Fitting a Minibinder to the Helices of a WXG100 Protein

A helical surface that mixes leucine, valine and alanine with polar and charged side chains poses a problem of chemical matching. A binder must cover nonpolar carbon while compensating any polar group that it takes away from water. Here the surface belongs to a WXG100 family type VII secretion target from Micromonospora.

Target sequence: MASIEEVKAGINQFGQQTQQNVAQLRAVHQSLEQSLSMLRAVTAGTGHPAVGEAIARMEQVRAKLDEASQLAMGAVEATRQYASGF

The starting binder has 66 residues and meets the target with two helices.

Starting sequence: SMREAVNEAIEFKSELADNELSKLFDILIDTAKEFGAPEIERQFRSHLSKNKEILYRMIEDLKKML

Folding the sequences together gives this model.
């Protein structure tokens, strides 16, 4: 049986863990930008259509990860609002 | 409500981790292979793995709030 204090502590831990995971997703995304830049350099001057496709797919990955981060932080806010009623 | 927000986050992350990331990264990985860029290919594979791992961890944490 969880006490009110245990519930509040769990929500705080959830918030902290989620913020750390969101930061890790953003760091991975920043590294992805570097890898794509290197791919552009390797393929420079070829006009290969796969480069444009890779860039478009990277933007889709970025957008999806940003949405995942926004939804996660929305869930954190919802749990904090839930806890504020204790 | 909290349950709606948590469930929405779980559903989105599950679809992203189990399906969409692999599809998106296949193009990136295949392009790196085609151009003979194994270090770039390795980085893309690493990024895919790390994104999946983080998303699964977030799903686990979200489920604890239900």
């Amino acid at each position: 049986m969880a006490s009110i204090e245990e519930v509040k502590a769990g929500i705080n831990q959830f918030g902290q863990q989620t913020q750390q995971n969101v930061a890790q997703l953003r760091a991975v995304h920043q590294s992805l930008e570097q890898s794509l830049s290197m791919l552009r350099a390797v393929t420079a001057g070829t006009g290969h259509p796969a480069v444009g496709e890779a860039i478009a797919r990277m933007e889709q990955v970025r957008a999806k990860l940003d949405e995942a981060s926004q939804l996660a932080m929305g869930a954190v806010e919802a749990t904090r609002q839930y806890a504020s009623g204790f | 409500s909290m349950r709606e927000a948590v469930n929405e986050a779980i559903e989105f992350k599950s679809e992203l981790a189990d399906n969409e990331l692999s599809k998106l990264f296949d193009i990136l990985i295949d392009t790196a292979k085609e151009f003979g860029a194994p270090e770039i290919e390795r980085q893309f594979r690493s990024h895919l793995s790390k994104n999946k791992e983080i998303l699964y961890r977030m799903i686990e944490d979200l489920k604890k709030m239900l």

Every structure and every effect on binding described here is computed, not measured. Each variant makes one substitution in the template, meaning the best design so far, and is compared with it.

The first variant is H47Q, in helix 2, where the histidine rests against target Val28, Ser31 and Leu32. The change is predicted to hurt binding. Glutamine hydrogen bonds to target Ser31, but the ring's packing is gone, the binder shifts, and distant contacts at the start of helix 1 are lost. In this template the ring may help seat the binder.

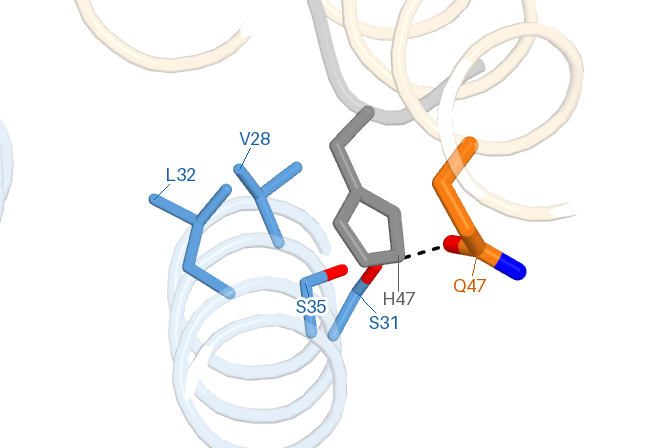
H47Q with target Val28, Ser31, Leu32 and Ser35, showing the old side chain in gray, the new in orange and target residues in blue. These views use one predicted model apiece and draw its polar contacts as dashes; the text counts only contacts that most of the models share.

A5S alters a helix 1 alanine that only grazes target Gly74, Ala75 and Ala78. The computed verdict on binding is a loss. Serine finds no lasting partner, and contacts rearrange elsewhere. A hydroxyl probably gains too little on this nonpolar patch to repay its removal from water.

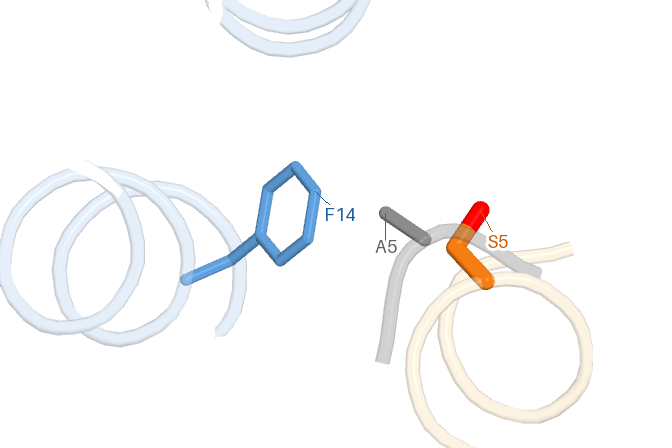
A5S with target Phe14, the old binder overlaid on the new pose.

L28Y enlarges a helix 1 leucine that touches target Ala54. This variant is expected to bind the target worse. Tyrosine also reaches target Ser35, Leu36 and Leu39, but binder Leu24, Phe25 and Ile27 give up contacts. The ring seems to gain its reach at its neighbours' expense.

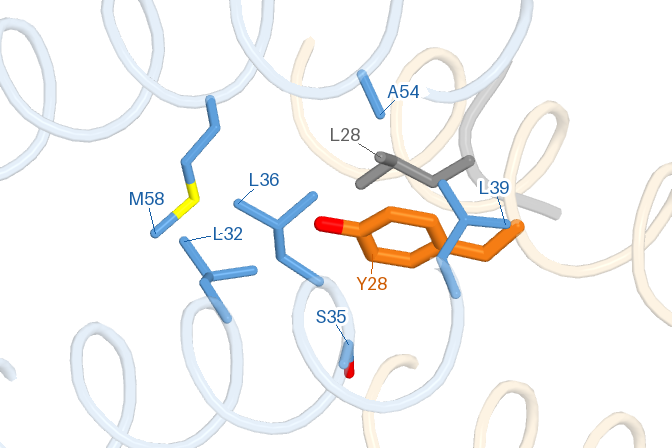
L28Y among target Leu32, Ser35, Leu36, Leu39, Ala54 and Met58.

F35V shrinks the helix 1 phenylalanine that covers target Thr43 and the loop residues Thr46 and His48. Here the substitution lowers predicted binding. Valine touches only target Val42, which suggests that it is too short to replace the ring against the loop.

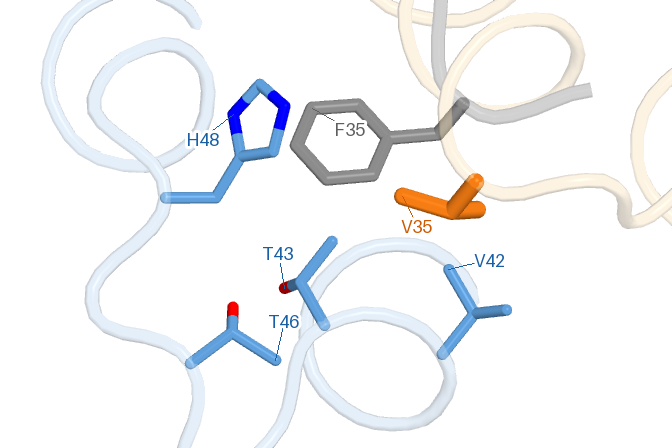
F35V beside target Val42, Thr43, Thr46 and His48.

Consider L24Y, at a helix 1 leucine lying against target Gln60 and Val61. Relative to the template, predicted affinity is raised. Tyrosine settles among target Leu32, Ala54, Arg57 and Met58 and hydrogen bonds to the backbone at Leu32 and Leu36. A ring with a polar tip plausibly helps by bridging the target's helices, although contacts also change elsewhere. L24Y is carried forward.

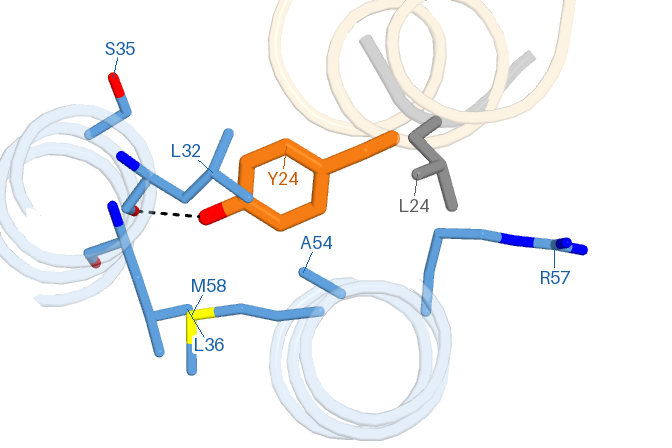
L24Y with target Leu32, Leu36, Ala54, Arg57 and Met58, the old binder overlaid on the new pose.

I27V trims a helix 1 isoleucine that now meets target Ala50, Glu53 and Ala54. The change is predicted to be neutral for binding and is not kept. Valine retains target Ala50 and Glu53, so the contact with Ala54 appears dispensable.

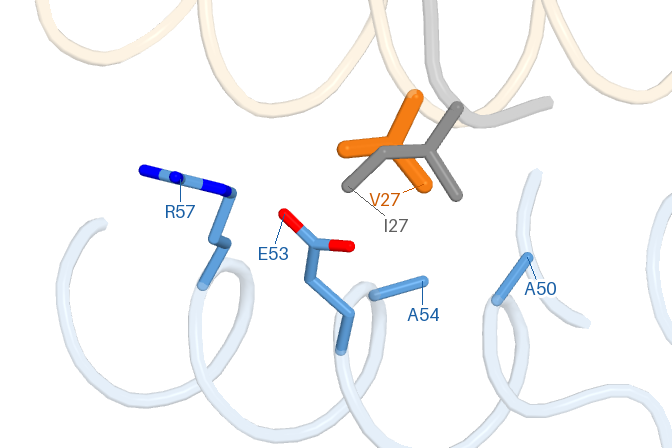
I27V near target Ala50, Glu53, Ala54 and Arg57.

F25Y adds a hydroxyl to a helix 1 ring that lies on target Leu32 and Ser35. The binding prediction is no change. Tyrosine preserves the packing and hydrogen bonds to target Ser35. That bond may simply replace one to water, leaving little net benefit.

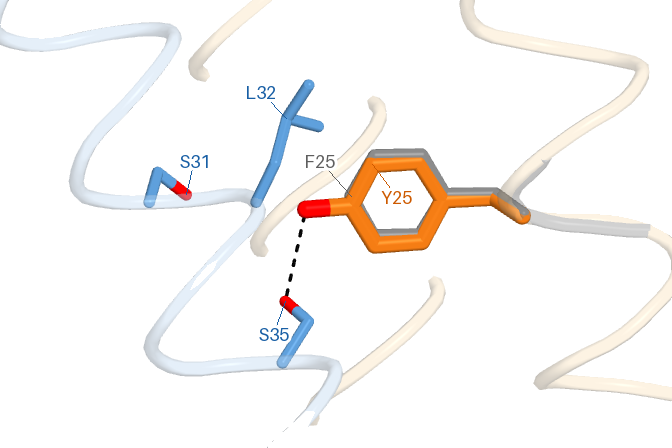
F25Y beside target Ser31, Leu32 and Ser35.

T31E puts a charge where a helix 1 threonine touches target Leu39 and Ala50. The variant is expected to bind about equally well. Glutamate keeps these contacts and hydrogen bonds to target His48, but binder Glu34 lets go of the same histidine. One acid apparently takes over the other's job.

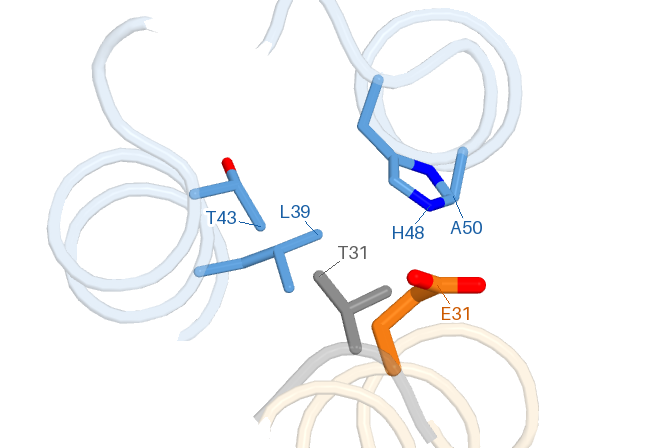
T31E with target Leu39, Thr43, His48 and Ala50.

N51L replaces a helix 2 asparagine that, in the current template, touches target Val28 and hydrogen bonds to Ser31. Here the substitution greatly raises predicted binding. Leucine packs against target Val28 and Leu65, joining nonpolar residues on both target helices. It is similar in size to asparagine but has no amide to strip of water, which probably suits this setting.

The effect may not be purely local. Contacts return near the start of helix 1, and binder Tyr24 now lies against target Gln60, Val61 and Lys64 without its earlier backbone hydrogen bonds. N51L joins L24Y in the template.

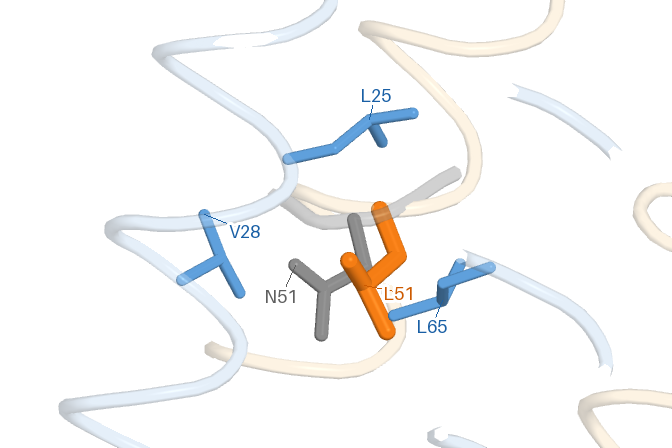
N51L with target Leu25, Val28 and Leu65, the old binder overlaid on the new pose.

Consider E8R, which reverses the charge of a helix 1 glutamate leaning on target Leu71. Computed affinity is neither raised nor lowered. Arginine leans on the same leucine, so the contact probably depends on the carbon stem that both side chains possess.

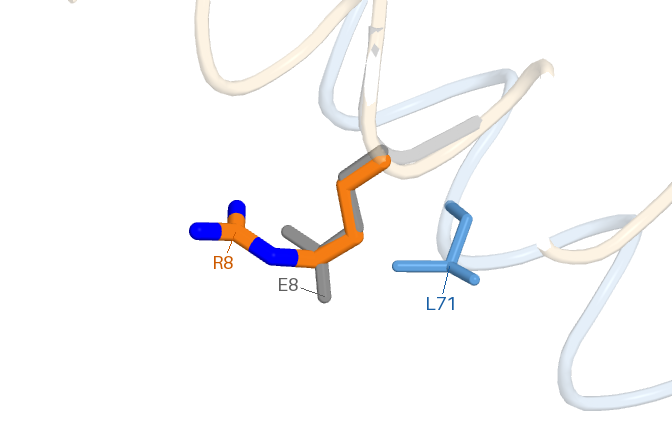
E8R next to target Leu71.

H47Q is now made in the updated template, where the histidine packs against target Ser31 and Leu32 and hydrogen bonds to Ser35 and the Ser31 backbone. The change is neutral for predicted binding. Glutamine maintains those bonds, adds one to the target's Ser31 side chain, and touches Val28 and Leu32. It appears to replace histidine more fully than it does in the starting design, a reminder that a substitution's effect depends on its background.

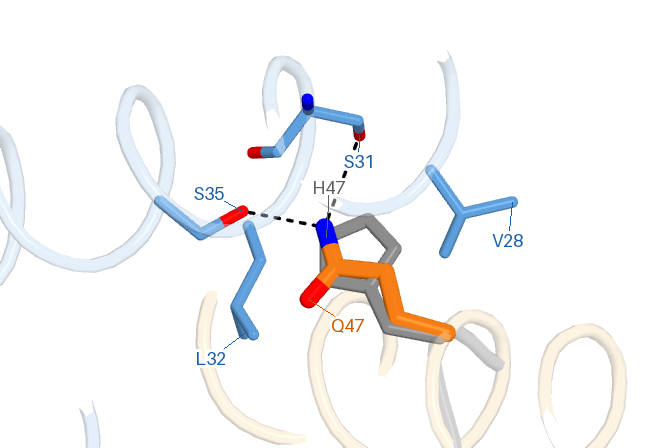
H47Q among target Val28, Ser31, Leu32 and Ser35.

E20D shortens the helix 1 glutamate that forms a salt bridge with target Lys64. The computed verdict is no change in binding. Aspartate makes the same bridge, so the extra length seems unnecessary.

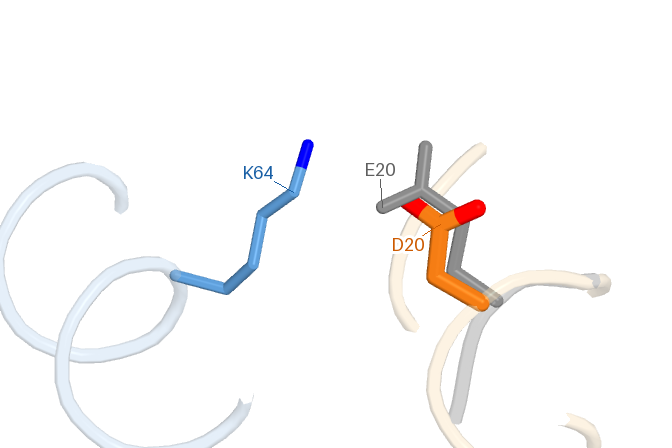
E20D beside target Lys64.

D61Q removes the charge from a helix 2 position that touches target Phe14. The variant is modelled as binding about as well as the template. Glutamine instead contacts target Gln17 and hydrogen bonds to Asn21, apparently an even trade.

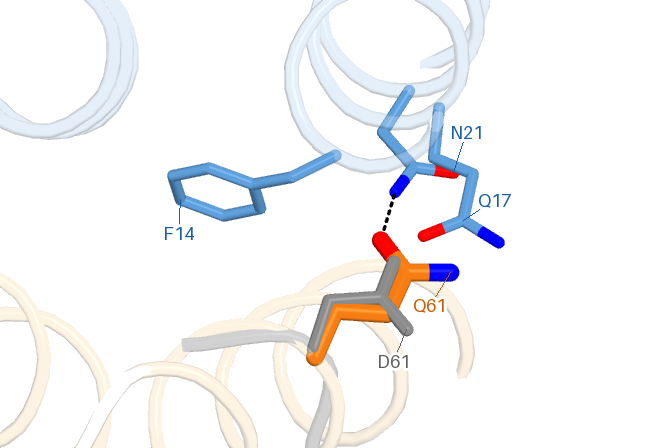
D61Q with target Phe14, Gln17 and Asn21.

K13L replaces a helix 1 lysine that rests on target Ala68 and hydrogen bonds to its backbone. Here predicted binding holds steady. Leucine keeps the packing without the bond, which either matters little or is offset by nonpolar contact.

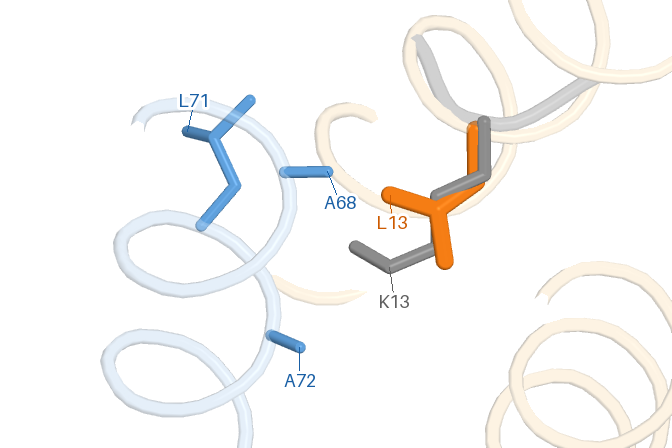
K13L near target Ala68, Leu71 and Ala72.

Consider R57Q, at the binder's helix 2 arginine that hydrogen bonds to target Asn21 and Gln24. Predicted affinity stays level with the template's. Glutamine merely brushes target Asn21, suggesting that the lost bonds contribute little, perhaps because water serves these amides equally well.

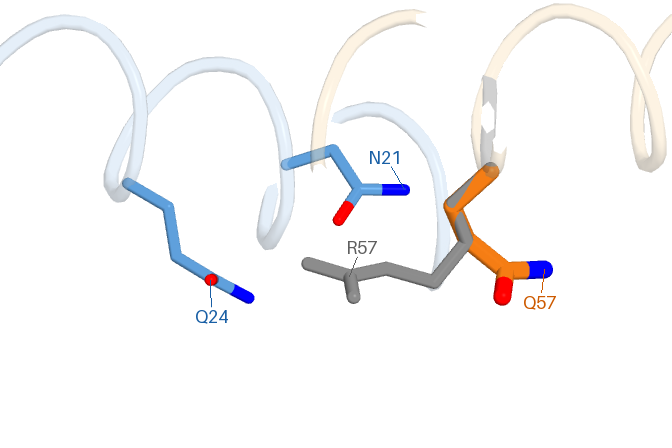
R57Q beside target Asn21 and Gln24.

E20K reverses the charge of the helix 1 glutamate paired with target Lys64. The change is computed to be neutral for binding. The salt bridge gives way to neighbouring positive charges, so the contacts alone do not explain the result. Together with E20D, it suggests that this ion pair bears little load.

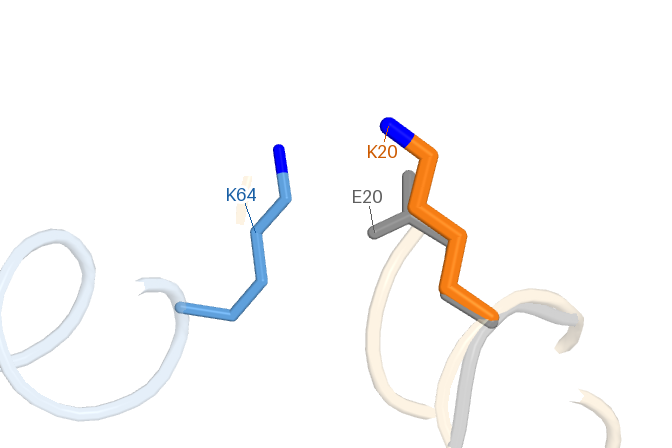
E20K next to target Lys64.

M2V shortens the methionine at the start of helix 1, which lies against target Ala78, Thr79 and Tyr82. The prediction for binding is no change. Valine reaches the same residues, so a smaller nonpolar group seems sufficient.

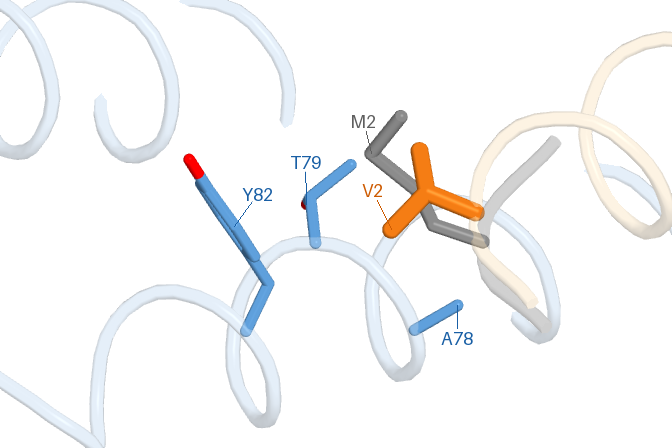
M2V with target Ala78, Thr79 and Tyr82.

M58I introduces branching at the binder's helix 2 methionine that spans target Asn21 and Leu25. This variant is expected to bind worse. Isoleucine retains target Asn21 but loses Leu25. Methionine's long, flexible chain probably reaches nonpolar surface that the shorter, branched chain cannot.

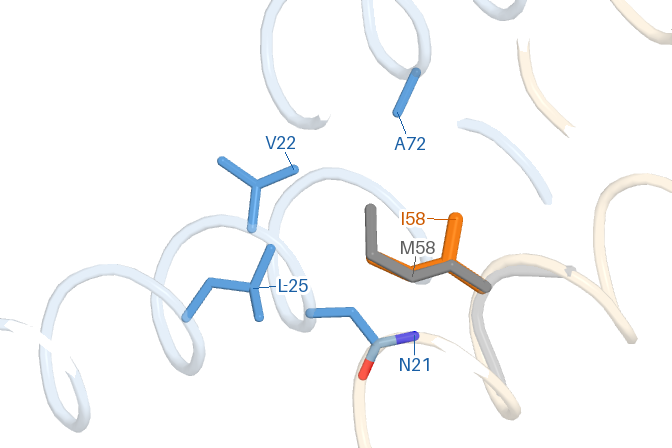
M58I among target Asn21, Val22, Leu25 and Ala72.

A5I enlarges the helix 1 alanine that skims target Gly74, Ala75 and Ala78. Here the substitution keeps predicted binding steady. Isoleucine makes firmer contact with target Ala75 and Ala78, without evident benefit. Set beside A5S, this suggests that the position tolerates bulk more readily than polarity.

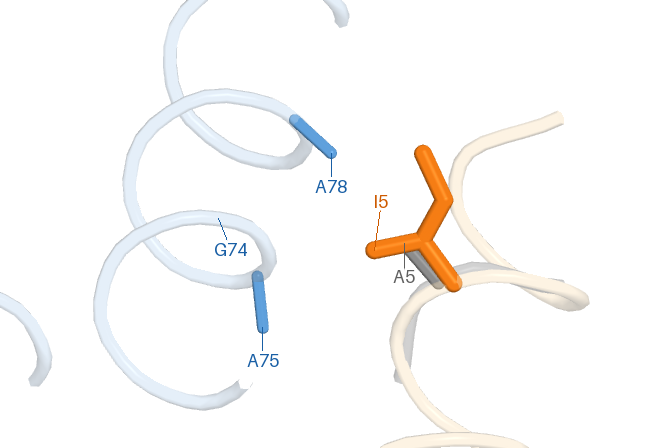
A5I beside target Gly74, Ala75 and Ala78.

The best design overall carries L24Y and N51L and no other substitution. It is predicted to bind far better than the starting design, and its interface is modelled with confidence.

Final sequence: SMREAVNEAIEFKSELADNELSKYFDILIDTAKEFGAPEIERQFRSHLSKLKEILYRMIEDLKKML

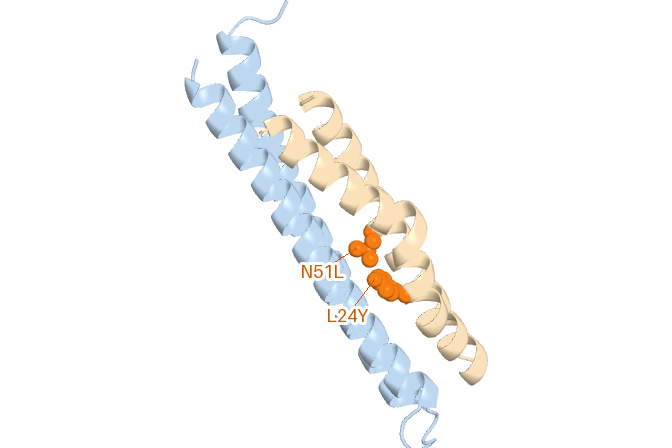
The final complex, with the target in pale blue, the binder in pale orange and the L24Y and N51L side chains as orange spheres.

The predictions favor a binder that covers the nonpolar surface shared by the target's helices. The strongest preference is for leucine over asparagine at binder position 51, facing target Val28 and Leu65. Tyrosine is favored over leucine at position 24, although its partners vary with the pose. Position 35 appears to need a large ring to reach the target's loop, and position 58 a long, flexible chain to reach target Leu25. Binder Phe12, Ile40, Phe44, Ile54, Leu62 and Met65 extend the modelled packing, but their importance is untested.

Polar contacts look more negotiable. Binder positions 8, 13, 20, 57 and 61 each accept a change of charge, and new hydrogen bonds from positions 25 and 31 bring no predicted gain. Histidine is the safer choice at position 47, where glutamine depends on the background. The predictions favor avoiding serine at position 5, a bulky tyrosine at position 28, and shorter, branched side chains at positions 35 and 58.